The target was the TubC N-terminal docking domain-containing protein from a Peptococcaceae bacterium, and the sequence used may represent a single domain. The site was a mostly helical surface that mixed hydrophobic and charged side chains. The binder was a 119-residue nanobody. All structures and binding outcomes described here were computed, and none was measured.

Target sequence: MLAHELLNRLKKAGCEVRVDGETIKVRGGALTDDLRQAIRQNKPHLLAYLQEQAINTLLIKTHNRIKPCQFTKEPLTWAVEHDRRDISYALFEAEVNFSGAVLGKRIDEASHWADRLAAAWERLYASSRAVS

Starting nanobody: EVQLVESGGGLVQPGGSLRLSCAASGRTSSLTSAGWFRQAPGQEREFVALIIFEGGRTDYSDSAKGRFTISRDNAKNTVYLQMNSLKPEDTGVYFCAAADFGELPNGYWGQGTQVTVSS

The predicted pose of the binder on its target:
Amino acid sequence: MLAHELLNRLKKAGCEVRVDGETIKVRGGALTDDLRQAIRQNKPHLLAYLQEQAINTLLIKTHNRIKPCQFTKEPLTWAVEHDRRDISYALFEAEVNFSGAVLGKRIDEASHWADRLAAAWERLYASSRAVS
Amino acid sequence: EVQLVESGGGLVQPGGSLRLSCAASGRTSSLTSAGWFRQAPGQEREFVALIIFEGGRTDYSDSAKGRFTISRDNAKNTVYLQMNSLKPEDTGVYFCAAADFGELPNGYWGQGTQVTVSS
């Protein structure tokens, strides 16, 4: 059974489905014994599919949050020139850690660093507006 | 797409010096900055230094300022961390990192190199 087909069956049964590390969490709905068995039999493929979907969703949300704040292609330059280590460190650390978590499919960690990265861009943007 | 390889770690006595290297290979032309982080056993990884390729501007953590120097050679593919006046507190795995602040997340870690400062 293809992973997206199983997920569609779960959603049609009214279940909420998410990934938590290496665990698939299913809540609500009419979770029948047949559906439980299908999850057990297809767990590796369903897990990989859910992880990929969660990462793609997170990438889109993060891009949309950051895009309005991207007044420069060199955000570290502005922060260093204005002696804002709180911003330059936050930007650099969050960029590298977010990328690492995305590549490693570590969704909770990626979500944490996505928020930190977006917040650092928002602080940079707000700070640049206050000076001008 | 990009691989970062650290070298130059080792065992050194307190007060000694080490020079770490971070060689980048692959599609490196989009990278705009690099830095060093370190992690001691049981501790969170911490920022040490960064360099912005355009203009060569640098920034340092409080613990590194005055003792460590980040630099980049003119060949554009290697970043260094010169570490002087080393203390036992500097012991840890040192990771090179590099980033491109484009539309997609584009940052890379090296594998790390061990630095041990002990008498």

Numbering runs sequentially along each chain and follows no antibody scheme. Three-letter names denote target residues unless assigned to the binder, and every mutation was in the binder. Each variant was compared with the baseline, the best design up to that point.

## Variant 1: positions 35, 104 and 105

The mutations were glycine 35 to proline in CDR1, and leucine 104 to phenylalanine and proline 105 to tyrosine in CDR3. The glycine had grazed Phe92, the leucine had brushed Glu95, and the proline had rested on Leu59 and Phe98. Predicted binding went down.

The new proline met Phe92, the phenylalanine met His63, and the tyrosine spread across Ile66, Phe98, Leu117 and their neighbours. However, the binder's framework Phe37 left Phe92 and Glu93, so the added bulk may have unseated the nanobody.

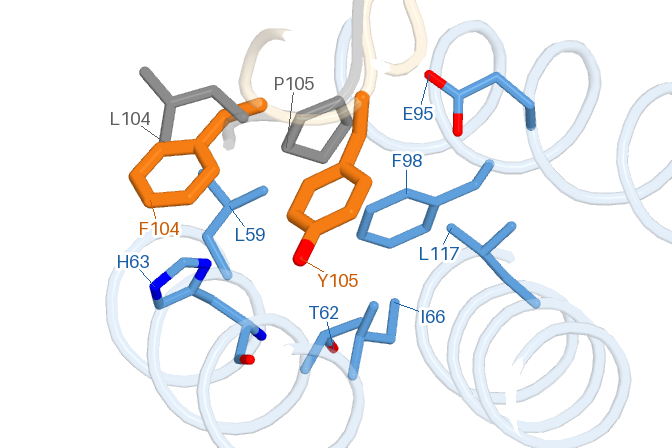
Proline 105 to tyrosine and leucine 104 to phenylalanine near His63 and Phe98, with old side chains gray, new ones orange and target residues blue. Only one of the repeated predictions is pictured each time, with dashes for its possible hydrogen bonds; the text goes by what most predictions agree on, which may be fewer bonds.

## Variant 2: positions 35, 54 and 105

This variant combined glycine 35 to leucine, glutamate 54 to lysine in CDR2, and proline 105 to alanine. The glycine had skimmed Phe92, the glutamate had lain near Glu74, and the proline had touched Leu59 and Phe98. It was predicted to outperform the baseline, and all three mutations were kept.

The leucine reached Phe92, while the lysine found no stable partner. The alanine retained Phe98 and formed backbone hydrogen bonds to Glu95 and Ser99. Relieving charge repulsion and freeing the backbone from proline's ring were both plausible contributions.

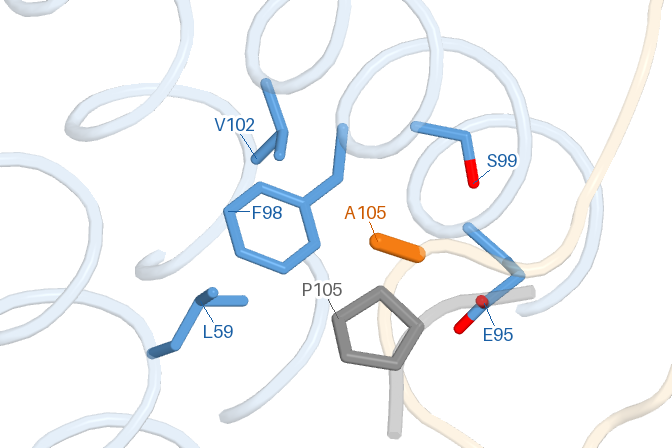
Proline 105 to alanine beside Glu95, Phe98 and Ser99.

## Variant 3: position 33

Serine 33 to alanine altered a CDR1 residue in faint contact with Leu76 and Phe92. The prediction looked essentially unchanged, and serine was retained. Alanine settled against Phe92, suggesting that the hydroxyl mattered little.

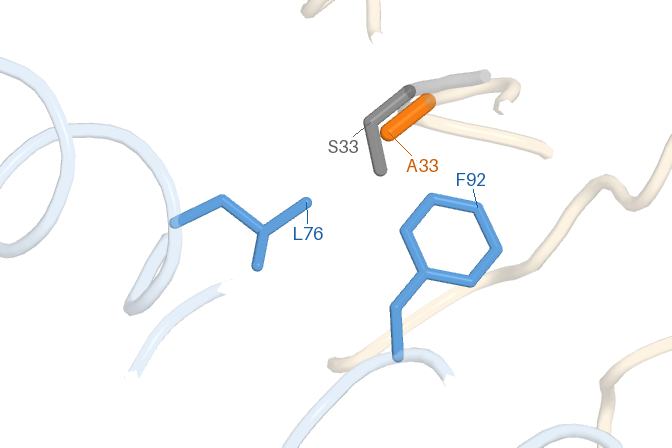
Serine 33 to alanine near Leu76 and Phe92.

## Variant 4: positions 101, 104 and 106

CDR3 received phenylalanine 101 to methionine, leucine 104 to proline and asparagine 106 to serine. The phenylalanine had occupied a pocket of Pro75, Leu76, Leu91, Phe92 and Glu95. The leucine had lain on Thr62 and His63, and the asparagine's backbone had bonded to Glu95 and Ser99. According to the model, binding increased, making this the new baseline.

Methionine filled the same pocket, proline made only light contacts, and serine added a hydrogen bond to Glu95. The binder's Gly102 and Gly107 gained backbone bonds to Gln70 and Glu95, respectively. The loop may have seated better as a whole, though no single mutation could be credited.

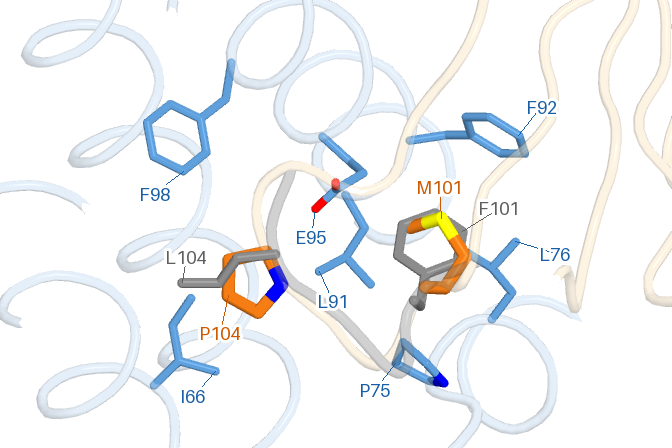
Phenylalanine 101 to methionine and leucine 104 to proline, with Ile66, Leu76, Phe92 and Glu95.

## Variant 5: position 35

Leucine 35 to glycine removed a side chain lying against Phe92. Introduced into the baseline, this reversion tightened predicted binding and was carried forward.

Glycine scarcely reached Phe92, but the binder's Phe37 now engaged Phe92, Glu93 and Val96. Both proline and leucine at position 35 had coincided with loss of that ring's contact with Phe92, so glycine probably left room for the framework to approach.

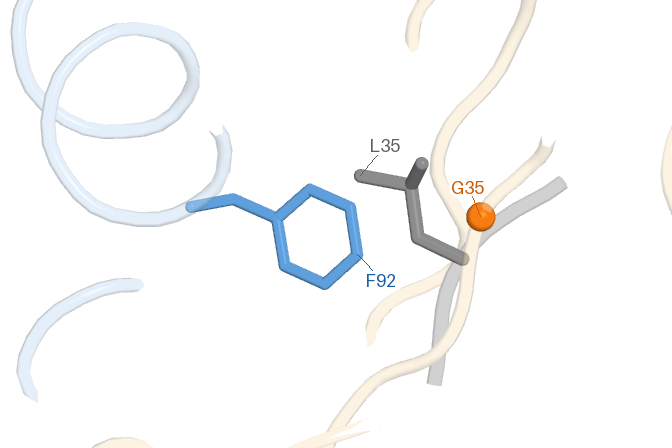
Leucine 35 to glycine beside Phe92.

## Variant 6: positions 33, 98 and 99

The mutations were serine 33 to leucine and, in CDR3, alanine 98 to tyrosine and alanine 99 to leucine. The serine had rested on Phe92, both alanines had brushed Val96, and the second had also grazed Glu95. With these in place, predicted affinity fell sharply.

Both leucines contacted Phe92, whereas the tyrosine had no lasting partner. The binder's Met101 lost Phe92, suggesting that the larger residues crowded it aside.

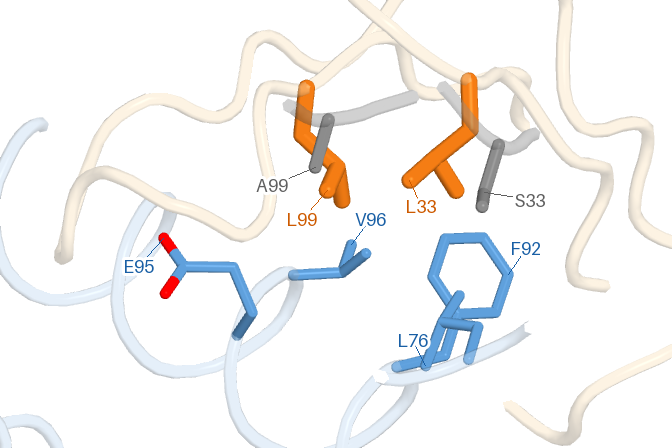
Alanine 99 to leucine and serine 33 to leucine around Leu76, Phe92 and Val96.

## Variant 7: positions 32, 33 and 103

Threonine 32 to tyrosine and serine 33 to tryptophan were joined by glutamate 103 to asparagine. The old residues had, respectively, grazed Glu74, touched Phe92 and formed a salt bridge with Lys73. Computed binding dropped steeply.

The model could not place this variant reliably. Aromatic bulk in CDR1 and loss of the charge pair were possible causes, but no contacts were available to distinguish them.

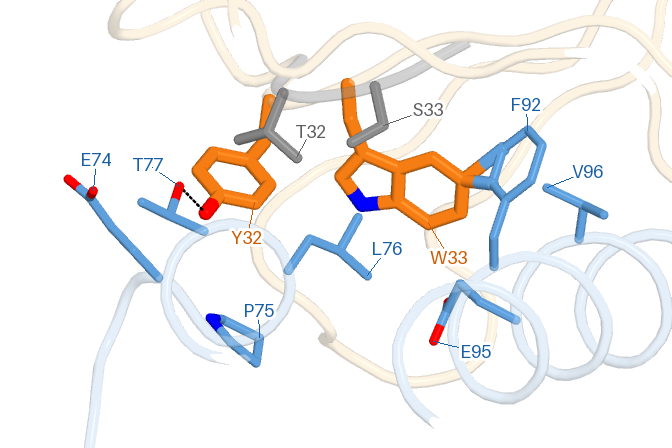
Serine 33 to tryptophan and threonine 32 to tyrosine, with Glu74, Leu76 and Phe92.

## Variant 8: positions 52, 101 and 104

This variant carried isoleucine 52 to leucine in CDR2, methionine 101 to leucine and proline 104 to alanine. The isoleucine had touched Leu76, the methionine had filled its pocket, and the proline now lay on His63 and Ile66. Its predicted performance was far below the baseline's.

Leucine 52 added Val80, but leucine 101 kept only a glancing contact with Pro75, and the alanine shifted to Phe98. CDR3 appeared to have slipped from its pocket, perhaps helped by the loss of proline's rigidity.

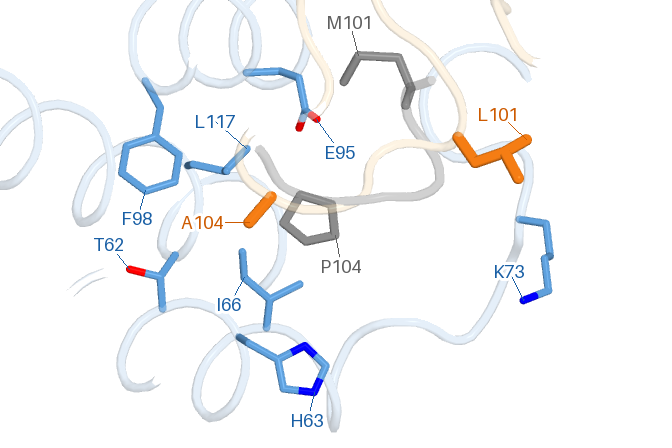
Methionine 101 to leucine and proline 104 to alanine, with His63, Ile66 and Glu95.

## Variant 9: positions 101, 104 and 105

Methionine 101 to leucine was combined with proline 104 to leucine and alanine 105 to glycine. These replaced the pocket residue, the contact with His63 and Ile66, and a methyl group on Phe98. In the prediction, this looked like a step backward.

Here leucine 101 did fill the pocket, and leucine 104 reached Leu59, Thr62, His63 and Phe98. The glycine kept its backbone bond to Glu95, but those from the binder's Gly102 and Gly107 to Gln70 and Glu95 disappeared, consistent with a less ordered loop.

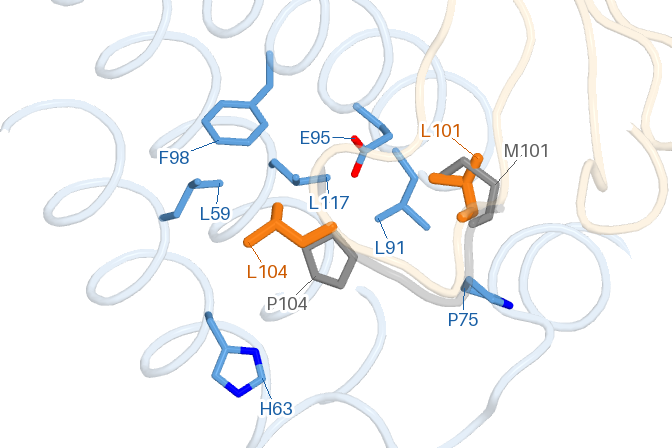
Methionine 101 to leucine and proline 104 to leucine near Leu59, His63, Pro75 and Leu91.

## Variant 10: positions 52, 59 and 97

The mutations were isoleucine 52 to glutamate, aspartate 59 to threonine and alanine 97 to tyrosine. The isoleucine had contacted Leu76, the CDR2 aspartate had paired with Arg85, and the CDR3 alanine had touched Val96. The model indicated a large decrease in binding.

No dependable arrangement emerged. A charge against a hydrophobic residue, a lost salt bridge and a bulky ring could each have contributed.

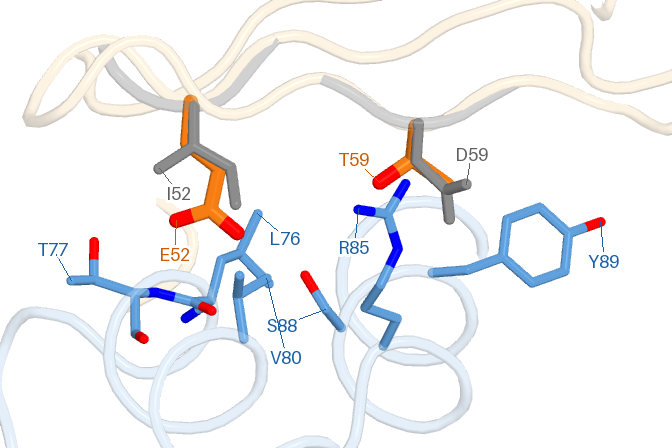
Isoleucine 52 to glutamate and aspartate 59 to threonine, overlaid on the baseline pose near Leu76 and Arg85.

## Variant 11: positions 33, 57 and 101

Serine 33 to tyrosine accompanied arginine 57 to asparagine and methionine 101 to alanine. The serine had touched Phe92, the CDR2 arginine had lain on Val80 while pairing with Glu81, and the methionine had occupied the pocket. Together they loosened predicted binding.

Tyrosine contacted Leu76 and Phe92, asparagine kept only Val80, and alanine reached only Pro75. The new ring apparently could not offset a vacated pocket and a missing salt bridge.

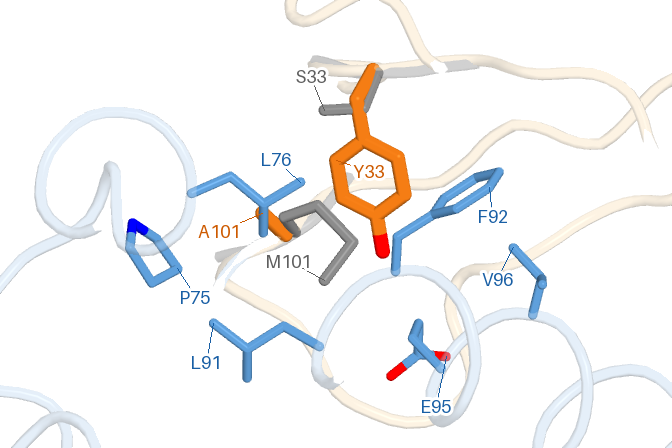
Methionine 101 to alanine and serine 33 to tyrosine, with Pro75, Leu76 and Phe92.

## Variant 12: positions 52, 57 and 107

Isoleucine 52 to glutamate was tested with arginine 57 to leucine and glycine 107 to leucine. The original residues had contacted Leu76, engaged Val80 and Glu81, and made backbone bonds to Glu95 and Ser99, respectively. Modelled affinity fell greatly.

The binder's position was again uncertain. Both variants with glutamate 52 ended this way, casting suspicion on a charge beside Leu76, although both also removed a salt bridge.

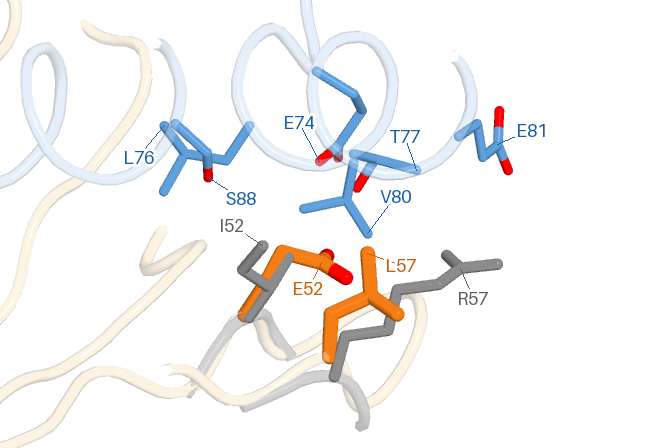
Isoleucine 52 to glutamate and arginine 57 to leucine, overlaid on the baseline pose near Leu76, Val80 and Glu81.

## Variant 13: positions 52, 101 and 102

The mutations were isoleucine 52 to valine, methionine 101 to tryptophan and glycine 102 to phenylalanine. They affected the Leu76 contact, the pocket and the backbone bond to Gln70, respectively. Predicted binding declined.

Valine touched Leu76 and Thr77, and tryptophan reached the same pocket residues as methionine. The phenylalanine merely brushed Gln70, without the hydrogen bond. Adjacent large rings may have strained the loop.

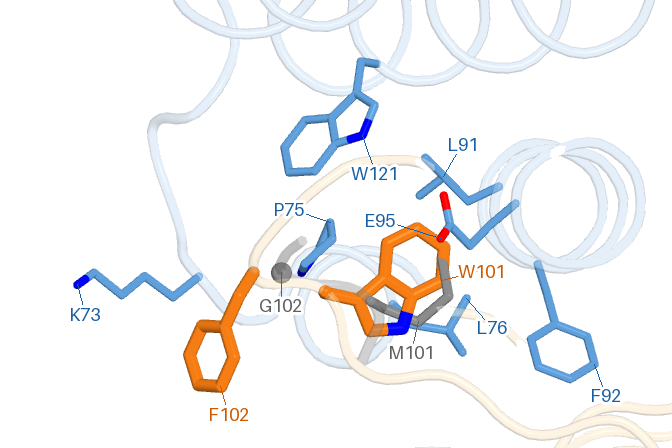
Methionine 101 to tryptophan and glycine 102 to phenylalanine near Lys73, Pro75, Phe92 and Trp121.

## Variant 14: position 52

Isoleucine 52 to valine alone shortened the side chain resting on Leu76. The variant was predicted to perform on par with the baseline, which stayed in place.

Valine held Leu76 and added Thr77, while the binder's Leu50 lost Leu76. This tolerance suggested that the previous decline arose in CDR3.

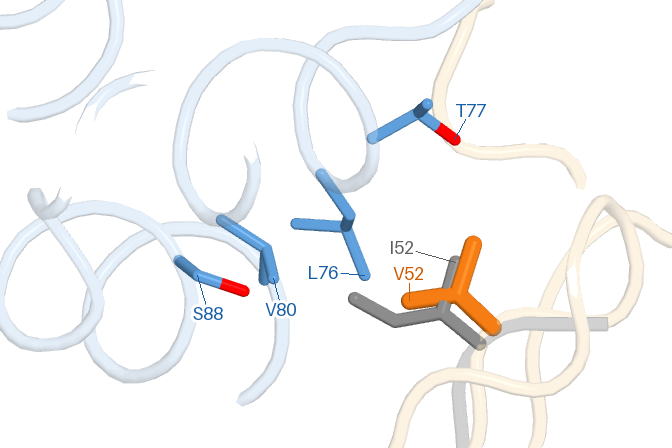
Isoleucine 52 to valine beside Leu76 and Thr77.

## Variant 15: positions 33, 97 and 101

This variant comprised serine 33 to methionine, alanine 97 to methionine and methionine 101 to leucine. The old residues had touched Phe92, Val96 and the pocket, respectively. The computed result looked like a major setback.

The new methionines kept the same partners, but leucine retained only Leu76 and Glu95. The binder's Phe37 and Phe47 lost Glu93 and Tyr89, respectively, as though longer side chains had pushed the framework away.

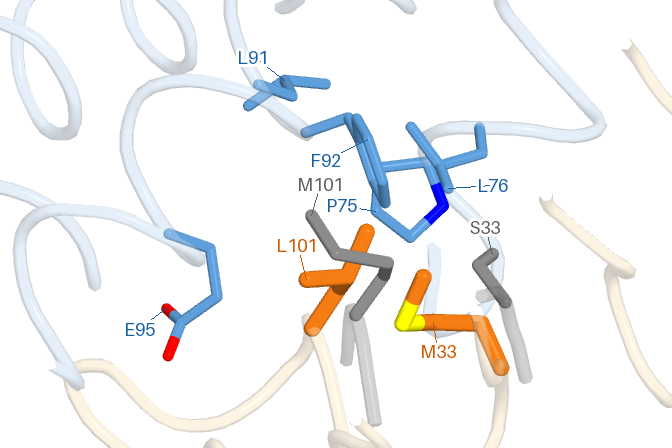
Methionine 101 to leucine and serine 33 to methionine, with Leu76, Phe92 and Glu95.

## Variant 16: positions 99, 102 and 104

CDR3 received alanine 99 to valine, glycine 102 to asparagine and proline 104 to threonine. The alanine had skimmed Glu95 and Val96, the glycine had bonded to Gln70, and the proline had contacted His63 and Ile66. In the model, binding decreased greatly.

Valine pressed on Phe92, Glu95 and Val96, asparagine grazed Lys73, and threonine moved to Phe98. The binder's Met101 lost Phe92, as it had with leucine 99, again suggesting crowding.

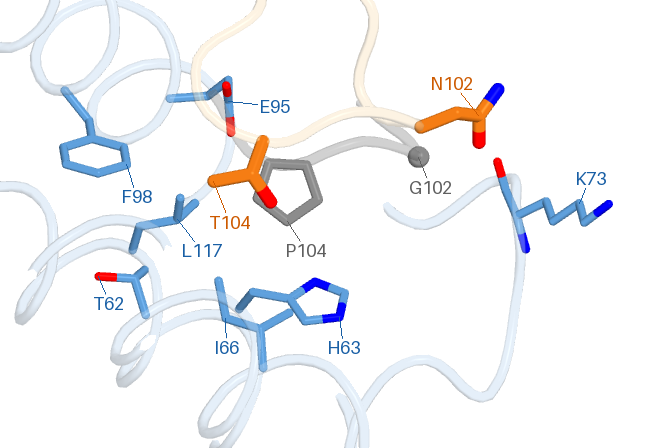
Proline 104 to threonine and glycine 102 to asparagine near His63, Ile66 and Lys73.

## Variant 17: positions 33, 52 and 59

The mutations were serine 33 to glycine, isoleucine 52 to phenylalanine and aspartate 59 to glutamate, whose original partners were Phe92, Leu76 and Arg85, respectively. Introduced together, they weakened predicted binding.

Glycine largely gave up Phe92, but phenylalanine reached Leu76, Val80 and Ser88, and glutamate kept the salt bridge while bonding to Ser88. These contacts did not readily explain the decline.

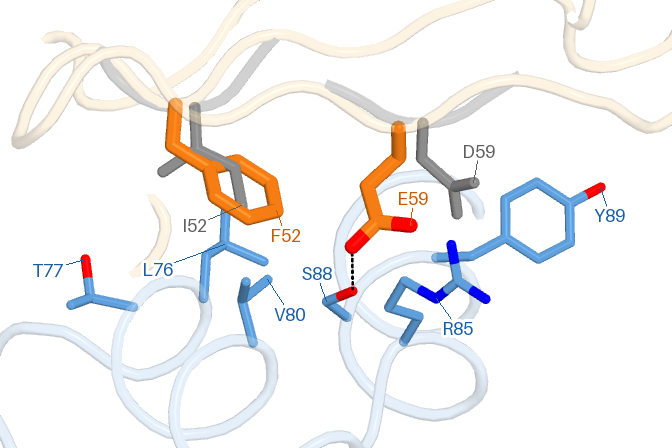
Isoleucine 52 to phenylalanine and aspartate 59 to glutamate, with Leu76, Val80, Arg85 and Ser88.

## Variant 18: position 102

Glycine 102 to asparagine alone added a side chain where the backbone bonded to Gln70. Predicted affinity held roughly steady, and glycine was retained.

Asparagine preserved that bond and added one to the backbone of Lys73, while the binder's Gly107 lost its bond to Glu95. The loss in variant 16 therefore probably involved position 99, position 104 or both.

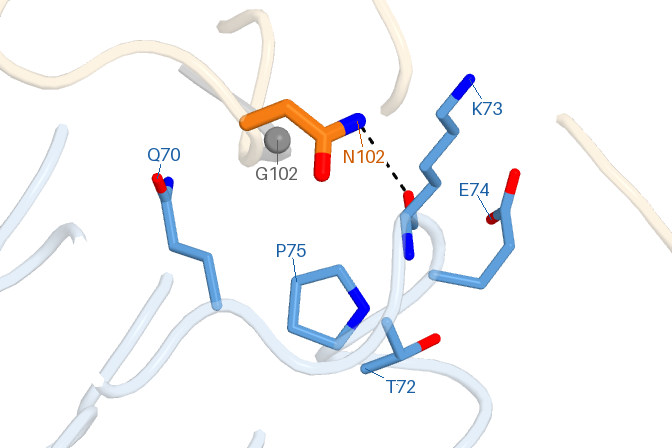
Glycine 102 to asparagine beside Gln70 and Lys73.

## What the predictions favored

Variant 5 was the best design, predicted to bind far better than the start and with a confidently modelled interface. It carried glutamate 54 to lysine, phenylalanine 101 to methionine, leucine 104 to proline, proline 105 to alanine and asparagine 106 to serine.

Final nanobody: EVQLVESGGGLVQPGGSLRLSCAASGRTSSLTSAGWFRQAPGQEREFVALIIFKGGRTDYSDSAKGRFTISRDNAKNTVYLQMNSLKPEDTGVYFCAAADMGEPASGYWGQGTQVTVSS

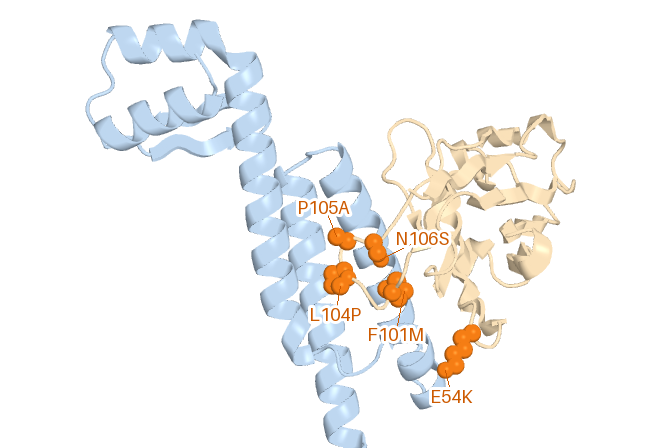
The final complex, with the target pale blue, the binder pale orange and side chains differing from the start as orange spheres.

The predictions favored close hydrophobic packing around the target's Phe92 and Val96, supplied by the binder's Phe37, Leu50 and Trp109. Small residues at binder positions 33, 97 and 99 seemed to permit this approach, and the clearest single-position evidence supported glycine at 35. Methionine 101 suited the adjoining pocket, while isoleucine or valine at 52 covered Leu76.

Along CDR3, the favored arrangement placed proline 104 on His63 and Ile66, followed by small residues at 105 to 107 whose backbones bonded to Glu95 or Ser99. At the edges, the binder's Arg57, Asp59 and Glu103 paired with Glu81, Arg85 and Lys73, respectively, and lysine 54 avoided a like charge near Glu74.

The predictions disfavored designs that added bulk around Phe92, put a charge at 52, replaced proline 104 or removed salt bridges, although these changes were tested only in combination. Extra side-chain contacts repeatedly failed to improve predicted binding when the framework or CDR3 lost its existing fit.